# Side-chain swaps in a minibinder against a SnoaL-like protein

The target was a SnoaL-like protein from Bacillales, and the sequence used may represent just one domain of it. The binder was a helical minibinder of 79 residues.

Target sequence: MSTQSNNLKVECTENCGNSPKKMLLKELSIAFAENKISFCMDWMTDDVVWDLIGDKQIQGKANFEKVLIQMQGRRALELHIHNIITHGNTGSVNGTLLLNDQQSVAFCDVYNFRGTVKNAKIKAITSYVIKIS

Starting binder: STAAEKARQKIVSEIISDVLVEIGKVVIAVRDDKKSTEADIEAAEKEGAKQYRVLKRIGKKYGVELSRMQGIFFKGADQ

In silico complex, binder last:
């Protein structure tokens, strides 16, 4: 077992690695599921906005980190990525998570990059999260 | 709700947010410790869930509703 406490099973049902931006979004989705806070933070702009639809809007990198820390109570056992779509400065990932308390969560995350350059950071994330009972 | 009640709700919300950060840090520390067993990690997660439920109850007393995302990742399926 590595220094990670996760033993995450990852499945993709789409061509979720056929471009650099799609590969990044796949890696970010995995990092979110594995609670790799430093990795996630490295890809965010200082003024990032995270809009959790129906919940709250998180403004700024420091508050983004606080929310990631506040989400550390459960670990993902499985991440199933259904689609990764990219076009211009926008990308989206949808799929499901199976958590270690047998709870399933469906998600769709929409990412806005700060530009079209290869290593552009993310300036906004819009997340739709639905608990599947 | 009055202006005084709303001000109190904001303070309570901020305190709860800060305490949740500390709870999360404890779980992270246990998870990242190379000596931690799976049982140690599960115990820390369950203790965090218990503390979350206390904070949720406190929030309710002041009309403060905790984030749905926090509930999913701390309390489990049933809030």
């Amino acid at each position: 077992m590595s220094t990670q406490s996760n033993n995450l099973k990852v499945e993709c049902t789409e061509n979720c690695g056929n471009s650099p931006k799609k590969m990044l979004l796949k890696e970010l989705s995995i990092a979110f599921a594995e609670n790799k806070i430093s990795f996630c933070m490295d890809w965010m702009t200082d003024d990032v906005v995270w809009d959790l639809i129906g919940d709250k809007q998180i403004q700024g990198k420091a508050n983004f980190e606080k929310v990631l820390i506040q989400m550390q109570g459960r670990r993902a056992l499985e991440l199933h990525i259904h689609n990764i779509i990219t076009h211009g400065n926008t990308g989206s990932v949808n799929g499901t998570l199976l958590l270690n308390d047998q709870q399933s969560v469906a998600f769709c995350d929409v990412y806005n990059f700060r530009g079209t350059v290869k290593n552009a950071k993310i300036k906004a994330i819009t997340s739709y999260v639905i608990k599947i009972s | 709700s009055t202006a005084a009640e709303k001000a109190r709700q904001k303070i309570v919300s901020e305190i709860i947010s800060d305490v949740l950060v500390e709870i999360g840090k404890v779980v992270i520390a246990v998870r990242d410790d190379k000596k931690s067993t799976e049982a140690d990690i599960e115990a820390a997660e369950k203790e965090g869930a218990k503390q979350y439920r206390v904070l949720k109850r406190i929030g309710k007393k002041y009309g403060v509703e905790l984030s749905r995302m926090q509930g999913i990742f701390f309390k489990g399926a049933d809030q």

The site on the target took in a helical stretch (K66, I69, Q70, M71), the loop from Q72 to R75, and strand residues including L52, D55, K56, L97, L99, V129 and K131. It offered a mix of hydrophobic side chains, polar groups and charges, most of them positive.

Every structure and binding outcome here came from prediction, with nothing measured. Each design carried a single swap in the binder and was compared with the working design, meaning the best one up to that point, which at first was the starting binder.

## A77T

Binder A77, in the loop near the C-terminus, made a backbone hydrogen bond to the target's K131. As far as binding the target went, A77T was predicted to be strongly detrimental.

The variant had no reliable binding pose. Threonine has the same backbone groups as alanine, so the lost methyl side chain seemed an unlikely loss in itself. The bulkier replacement may have disturbed the loop shape that presented the backbone. The swap was dropped.

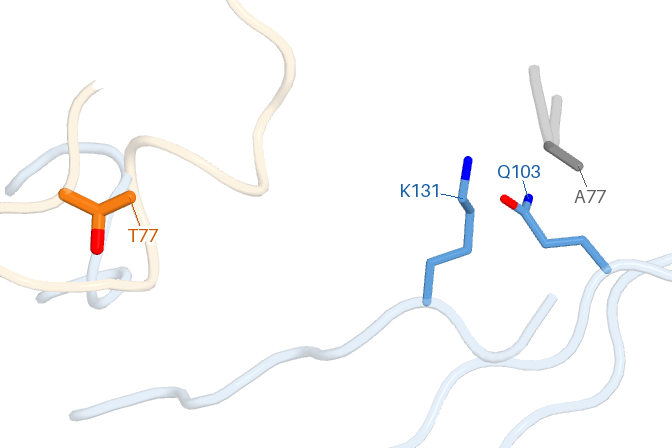
Binder A77T near target Q103 and K131, with the old side chain in gray, the new one in orange and target residues in blue. These views use one predicted model apiece and draw its polar contacts as dashes; the text follows the consensus of the predictions, so the two can differ.

## A77N

The same alanine, with its backbone bond to target K131, was changed to asparagine. With A77N introduced, the predicted affinity for the target fell sharply.

Again the binder could not be placed with confidence, and alanine stayed. Threonine and asparagine differ in shape, but both are larger and more polar than alanine, which suggested that this spot preferred something small and nonpolar.

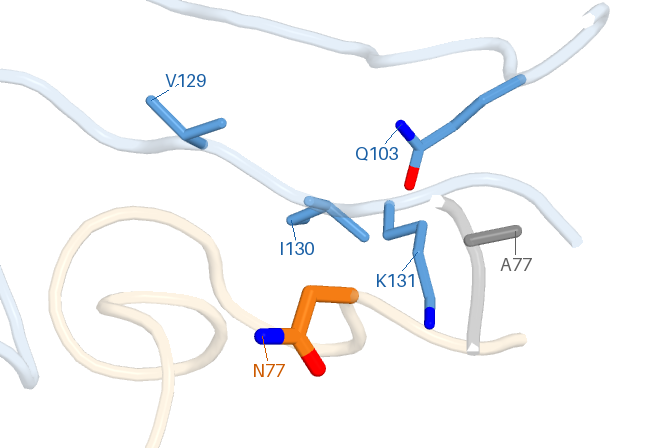
Binder A77N overlaid on the earlier pose, with target Q103, V129, I130 and K131.

## F74S

Binder F74, in the loop just after helix 3, rested against the target's Q70 and G73. Once F74S was made, the binder was expected to bind much worse.

It moved to a different pose, in which the serine had no consistent contact with the target. Glycine leaves its backbone exposed for a flat ring to lie on, and a small hydroxyl side chain probably could not replace that surface. The swap was rejected.

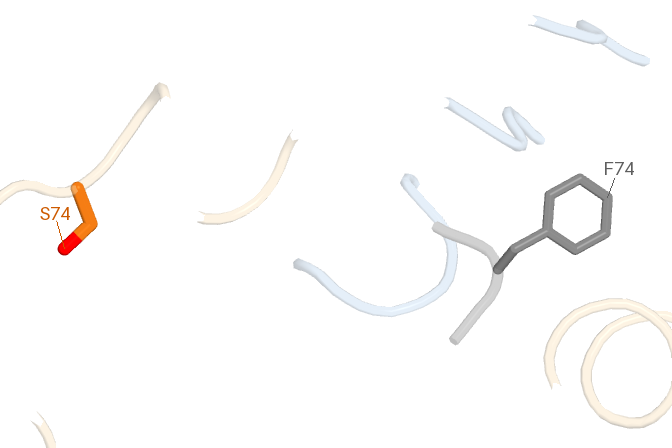
Binder F74S, with the old binder overlaid on the variant's pose and no target residues drawn.

## F74V

Valine was next to replace the binder ring that lay on target Q70 and G73. In the presence of F74V, modelled binding appeared greatly diminished.

The pose shifted here too, and the valine only grazed target V67 and M71. Being hydrophobic was apparently not enough without phenylalanine's reach and broad face, so F74 remained.

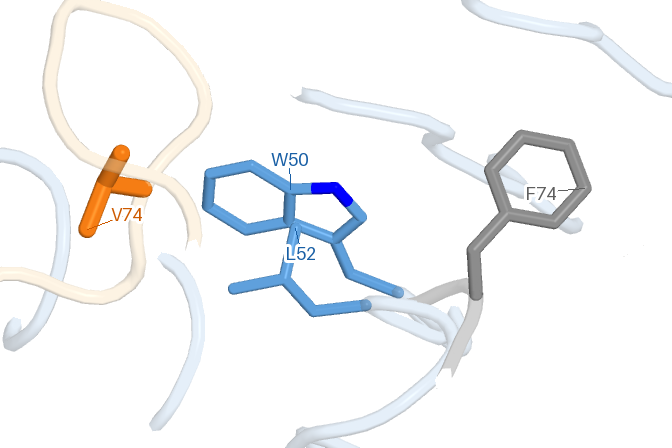
Binder F74V near target W50 and L52, with the old binder overlaid on the variant's pose.

## D18R

Binder D18, on helix 1, made only glancing contact with the target's K66. Given D18R, the binder was predicted to bind far more weakly.

No trustworthy pose emerged, and the swap was discarded. The light original contact did little to explain so large an effect. One possibility was electrostatics, since the swap put a positive charge in place of a negative one beside a lysine.

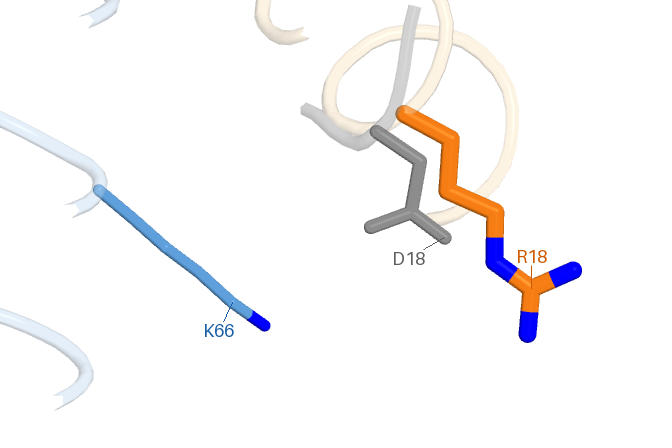
Binder D18R overlaid on the earlier pose, with target K66.

## F73Q

Binder F73, on helix 3, packed against target M71 and L99, while its backbone hydrogen-bonded to the backbone of target G73 and R74. The F73Q variant lost much of its predicted affinity.

Its position on the target was uncertain. A polar amide is a poor partner for methionine and leucine, and losing the ring's anchorage may also have loosened the backbone pairing. Phenylalanine was retained.

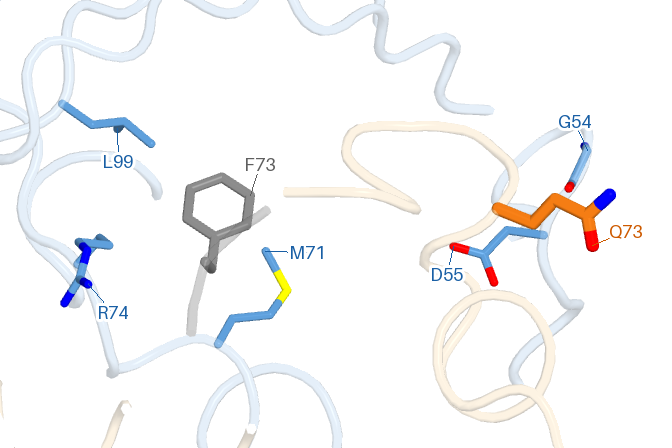
Binder F73Q overlaid on the earlier pose, with target G54, D55, M71, R74 and L99.

## F74A

This swap cut binder F74, which covered target Q70 and G73, back to a methyl group. For computed binding, F74A was highly detrimental.

The model did not settle on a dependable complex, and the swap was set aside. As with serine and valine, the simplest reading was that the missing ring had been helping to hold the binder in place.

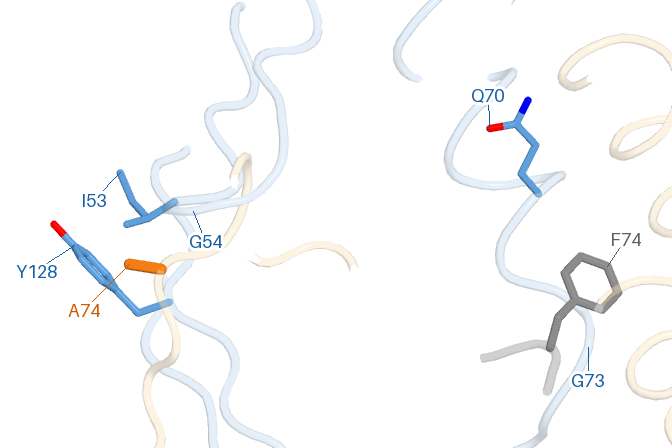
Binder F74A overlaid on the earlier pose, with target I53, G54, Q70, G73 and Y128.

## R31Y

Binder R31, on helix 1, hydrogen-bonded to both the side chain and the backbone of target Q72. It also lay against target R75, despite their like charges. With R31Y in place, predicted affinity dropped steeply.

There was no convincing pose, so R31 stayed. Tyrosine removed the charge repulsion, but its rigid ring and single hydroxyl probably could not mimic a long, flexible side chain with several hydrogen-bond donors.

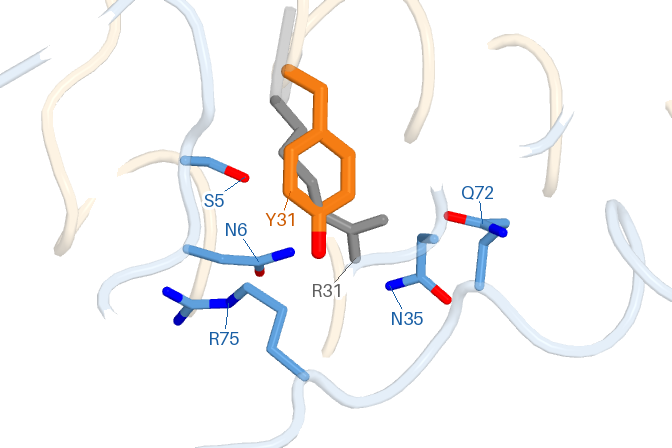
Binder R31Y overlaid on the earlier pose, with target S5, N6, N35, Q72 and R75.

## F74P

Proline was put in place of binder F74 and its contacts with target Q70 and G73. With this swap, the binder was expected to bind the target far worse.

The complex could not be modelled with confidence, and the swap was not kept. Proline restricts the backbone, but the loss of the large aromatic side chain was an explanation that fitted serine, valine and alanine as well.

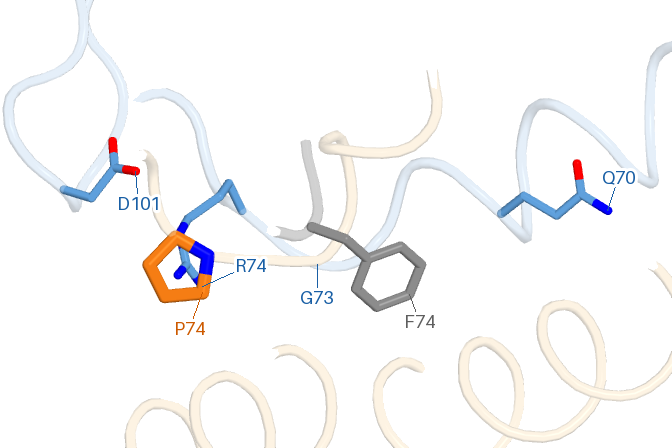
Binder F74P overlaid on the earlier pose, with target Q70, G73, R74 and D101.

## M69F

Binder M69, on helix 3, nestled among target L52, M71 and V129, and its backbone hydrogen-bonded to target D55. In the presence of M69F, predicted binding appeared severely weakened.

The variant lacked a well-defined pose and was dropped. Both residues are hydrophobic, so shape was the likely problem: methionine can bend to fit between its neighbors, whereas a phenyl ring is wide and stiff.

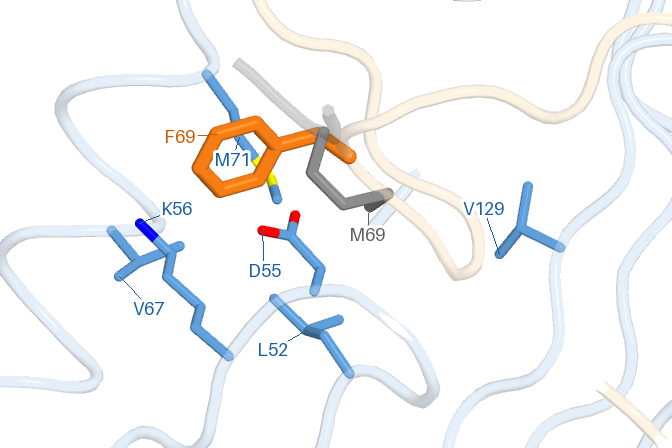
Binder M69F with target L52, D55, K56, V67, M71 and V129.

## K75P

Binder K75, in the loop after helix 3, only brushed the target's R74. Given K75P, the binder was predicted to bind the target better.

The proline packed against target G73 and R74. Elsewhere, binder V21 lost its packing on target I69, and binder F74 its packing on target Q70. The swap removed a positive charge beside an arginine and may have stiffened the loop in a useful shape, either of which could have outweighed those losses. This became the working design.

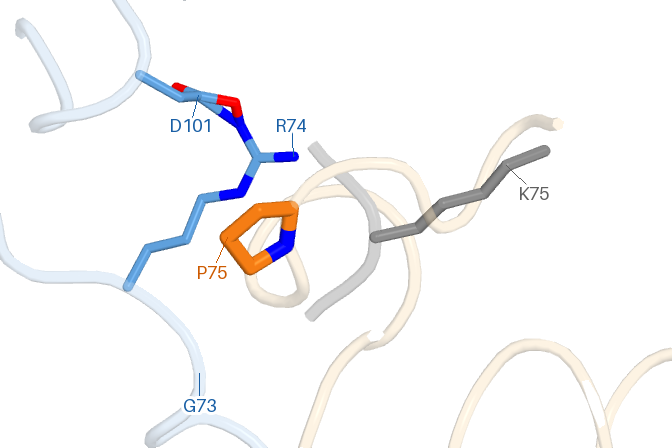
Binder K75P with target G73, R74 and D101.

## S17D

Binder S17, on helix 1, hydrogen-bonded to target Q70 through both its side chain and its backbone. The S17D variant lost a great deal of predicted affinity relative to the K75P design.

No credible pose was found, and serine stayed. Its hydroxyl can both donate and accept hydrogen bonds, while aspartate normally only accepts them. The larger, charged group probably fitted poorly so close to the glutamine.

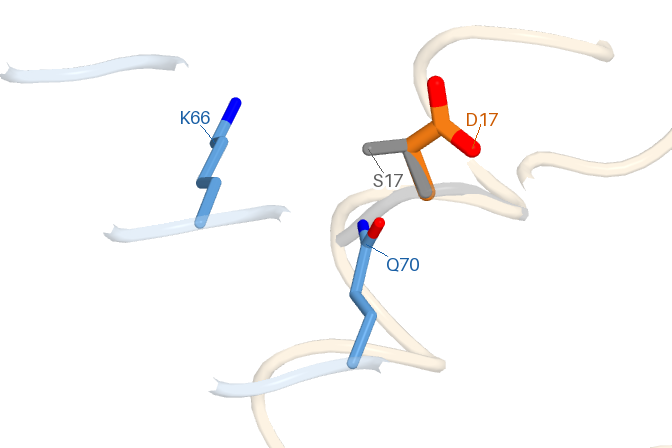
Binder S17D overlaid on the earlier pose, with target K66 and Q70.

## E42D

Binder E42, on helix 2, was in marginal contact with the target's R75. As far as predicted binding went, E42D was roughly neutral.

The aspartate formed a salt bridge with target R75, and binder E45 gained packing against the same arginine. Binder E38 and E45 had paired with that charge from the start, so another acidic partner may have had little to add. The working design did not change.

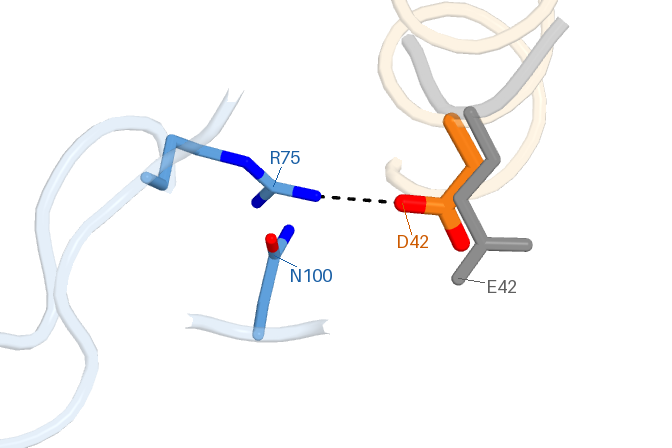
Binder E42D with target R75 and N100.

## E45Q

Binder E45, on helix 2, formed a salt bridge with target R75 and a hydrogen bond with target N100. With E45Q introduced, computed affinity fell.

The glutamine kept the bond to N100 and packed on target G73, but the salt bridge was gone. Binder R31 also lost its bond to the backbone of target Q72 and moved away from target R75. The glutamate's charge may have helped the two arginines tolerate each other. E45 was kept.

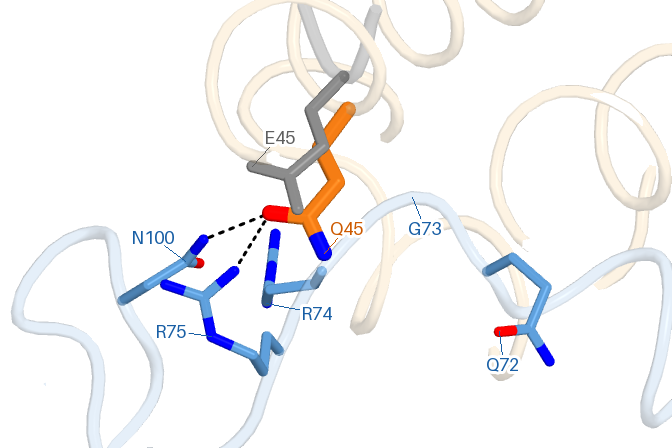
Binder E45Q with target Q72, G73, R74, R75 and N100.

## R31Q

Glutamine replaced binder R31, which bonded to target Q72 and lay against target R75. Once R31Q was made, the binder was expected to bind worse.

The new side chain merely skimmed target S5, N35, Q72 and R75, although binder V21 regained its packing on target I69. Glutamine is polar and flexible, but it seemed too short to reproduce arginine's hydrogen bonds. The loss was milder than with tyrosine, and the swap was not carried forward.

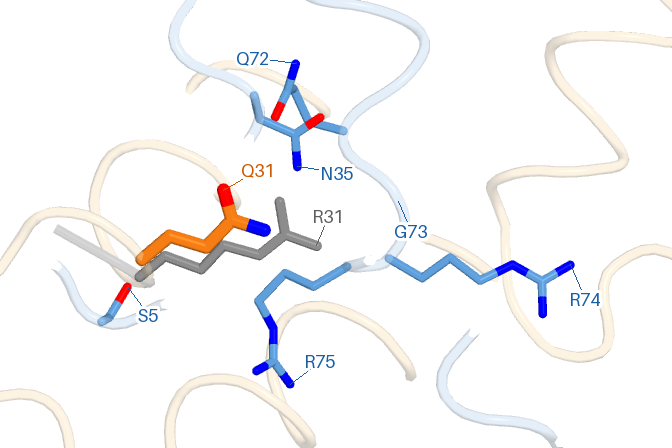
Binder R31Q with target S5, N35, Q72, G73, R74 and R75.

## S67A

Binder S67, in the loop leading into helix 3, hydrogen-bonded to target D55 and packed on target K56. In the presence of S67A, modelled binding appeared drastically reduced.

The binder no longer had a reliable placement, so serine was retained. The swap removed only a hydroxyl, which pointed to the bond with D55 as important, perhaps for positioning the start of helix 3.

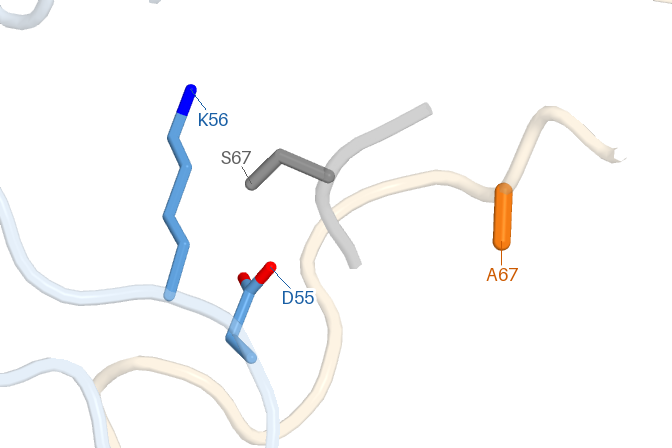
Binder S67A overlaid on the earlier pose, with target D55 and K56.

## V27L

Binder V27, on helix 1, only just reached the target's Q72. Given V27L, the binder was predicted to bind more tightly.

The leucine packed against target Q72 and G73, while binder I28 lost a contact with target I69. Leucine extends one carbon farther than valine, which probably let it close a gap to the target loop, and it is also generally better suited to a helix. V27L joined K75P in the working design.

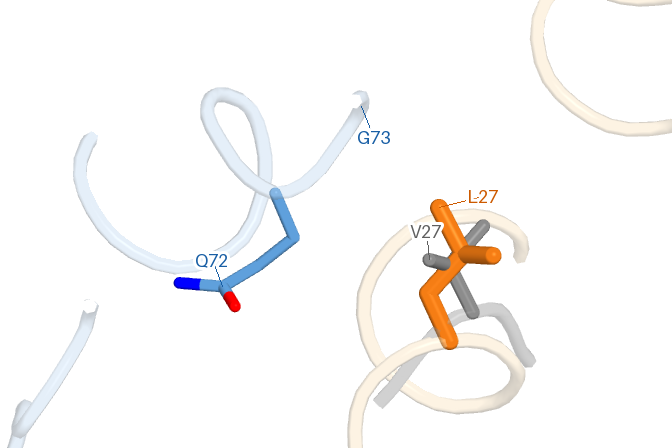
Binder V27L with target Q72 and G73.

## R31H

Histidine took the place of binder R31, with its hydrogen bonds to target Q72 and its packing on target R75. The R31H variant suffered a large loss of predicted affinity.

It gave no dependable pose and was discarded. Like tyrosine and glutamine, histidine lacks arginine's combination of reach and multiple donors. The two rings fared worse than glutamine, possibly because they were less able to adjust.

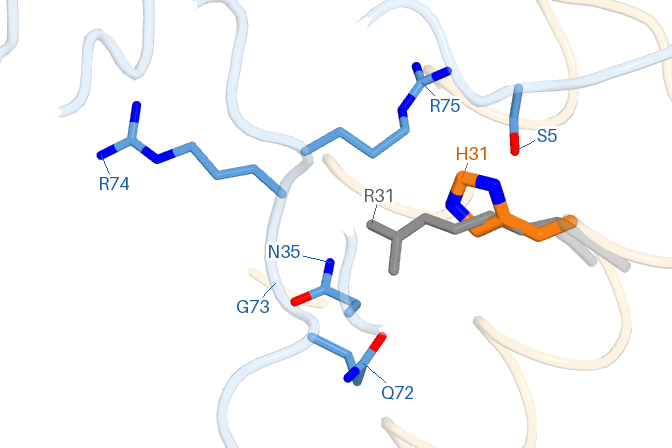
Binder R31H overlaid on the earlier pose, with target S5, N35, Q72, G73, R74 and R75.

## The final design

The best design overall carried K75P and V27L. It was predicted to bind far better than the starting binder, with a confidently modelled interface.

Final binder: STAAEKARQKIVSEIISDVLVEIGKVLIAVRDDKKSTEADIEAAEKEGAKQYRVLKRIGKKYGVELSRMQGIFFPGADQ

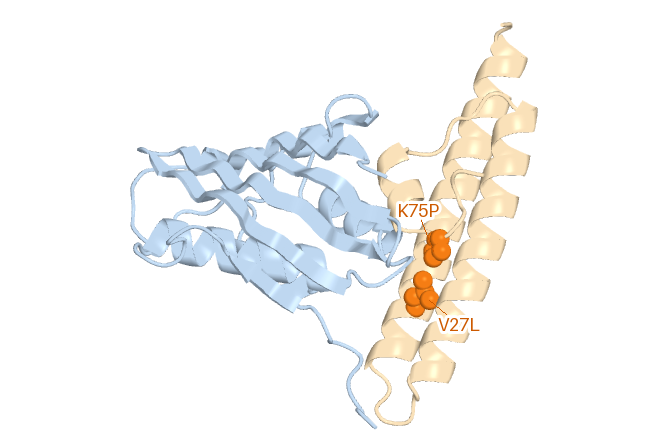
The whole final complex, with the target in pale blue, the binder in pale orange and the side chains changed from the start as orange spheres.

## What this target wants from a binder

The predictions favored a hydrophobic anchor in and just after helix 3. That meant a flexible methionine at binder position 69 against target L52, M71 and V129, and phenylalanine at 73 against target M71, L97 and L99. A second phenylalanine was favored at 74, over target G73.

Around that anchor, they favored specific polar partners: binder S17 for target Q70, binder S67 for target D55, binder R31 for target Q72, and the negative charge of binder E45 for target R75. Binder L20, V21, I28 and E38 also contributed contacts, but they were never varied.

Both predicted gains came where a side chain that had hardly met the target was replaced by one that packed on its Q72 to R75 loop, namely leucine at binder position 27 and proline at 75. Light contact did not guarantee a free position, though, since D18R was strongly disfavored and the new salt bridge from E42D brought no clear gain.

The predictions argued against a ring at binder position 69, a polar residue at 73, smaller side chains at 74 and larger polar ones at 77. They also disfavored adding negative charge at 17 or positive charge at 18, neutralizing E45, removing the hydroxyl of S67, and every replacement tried for R31.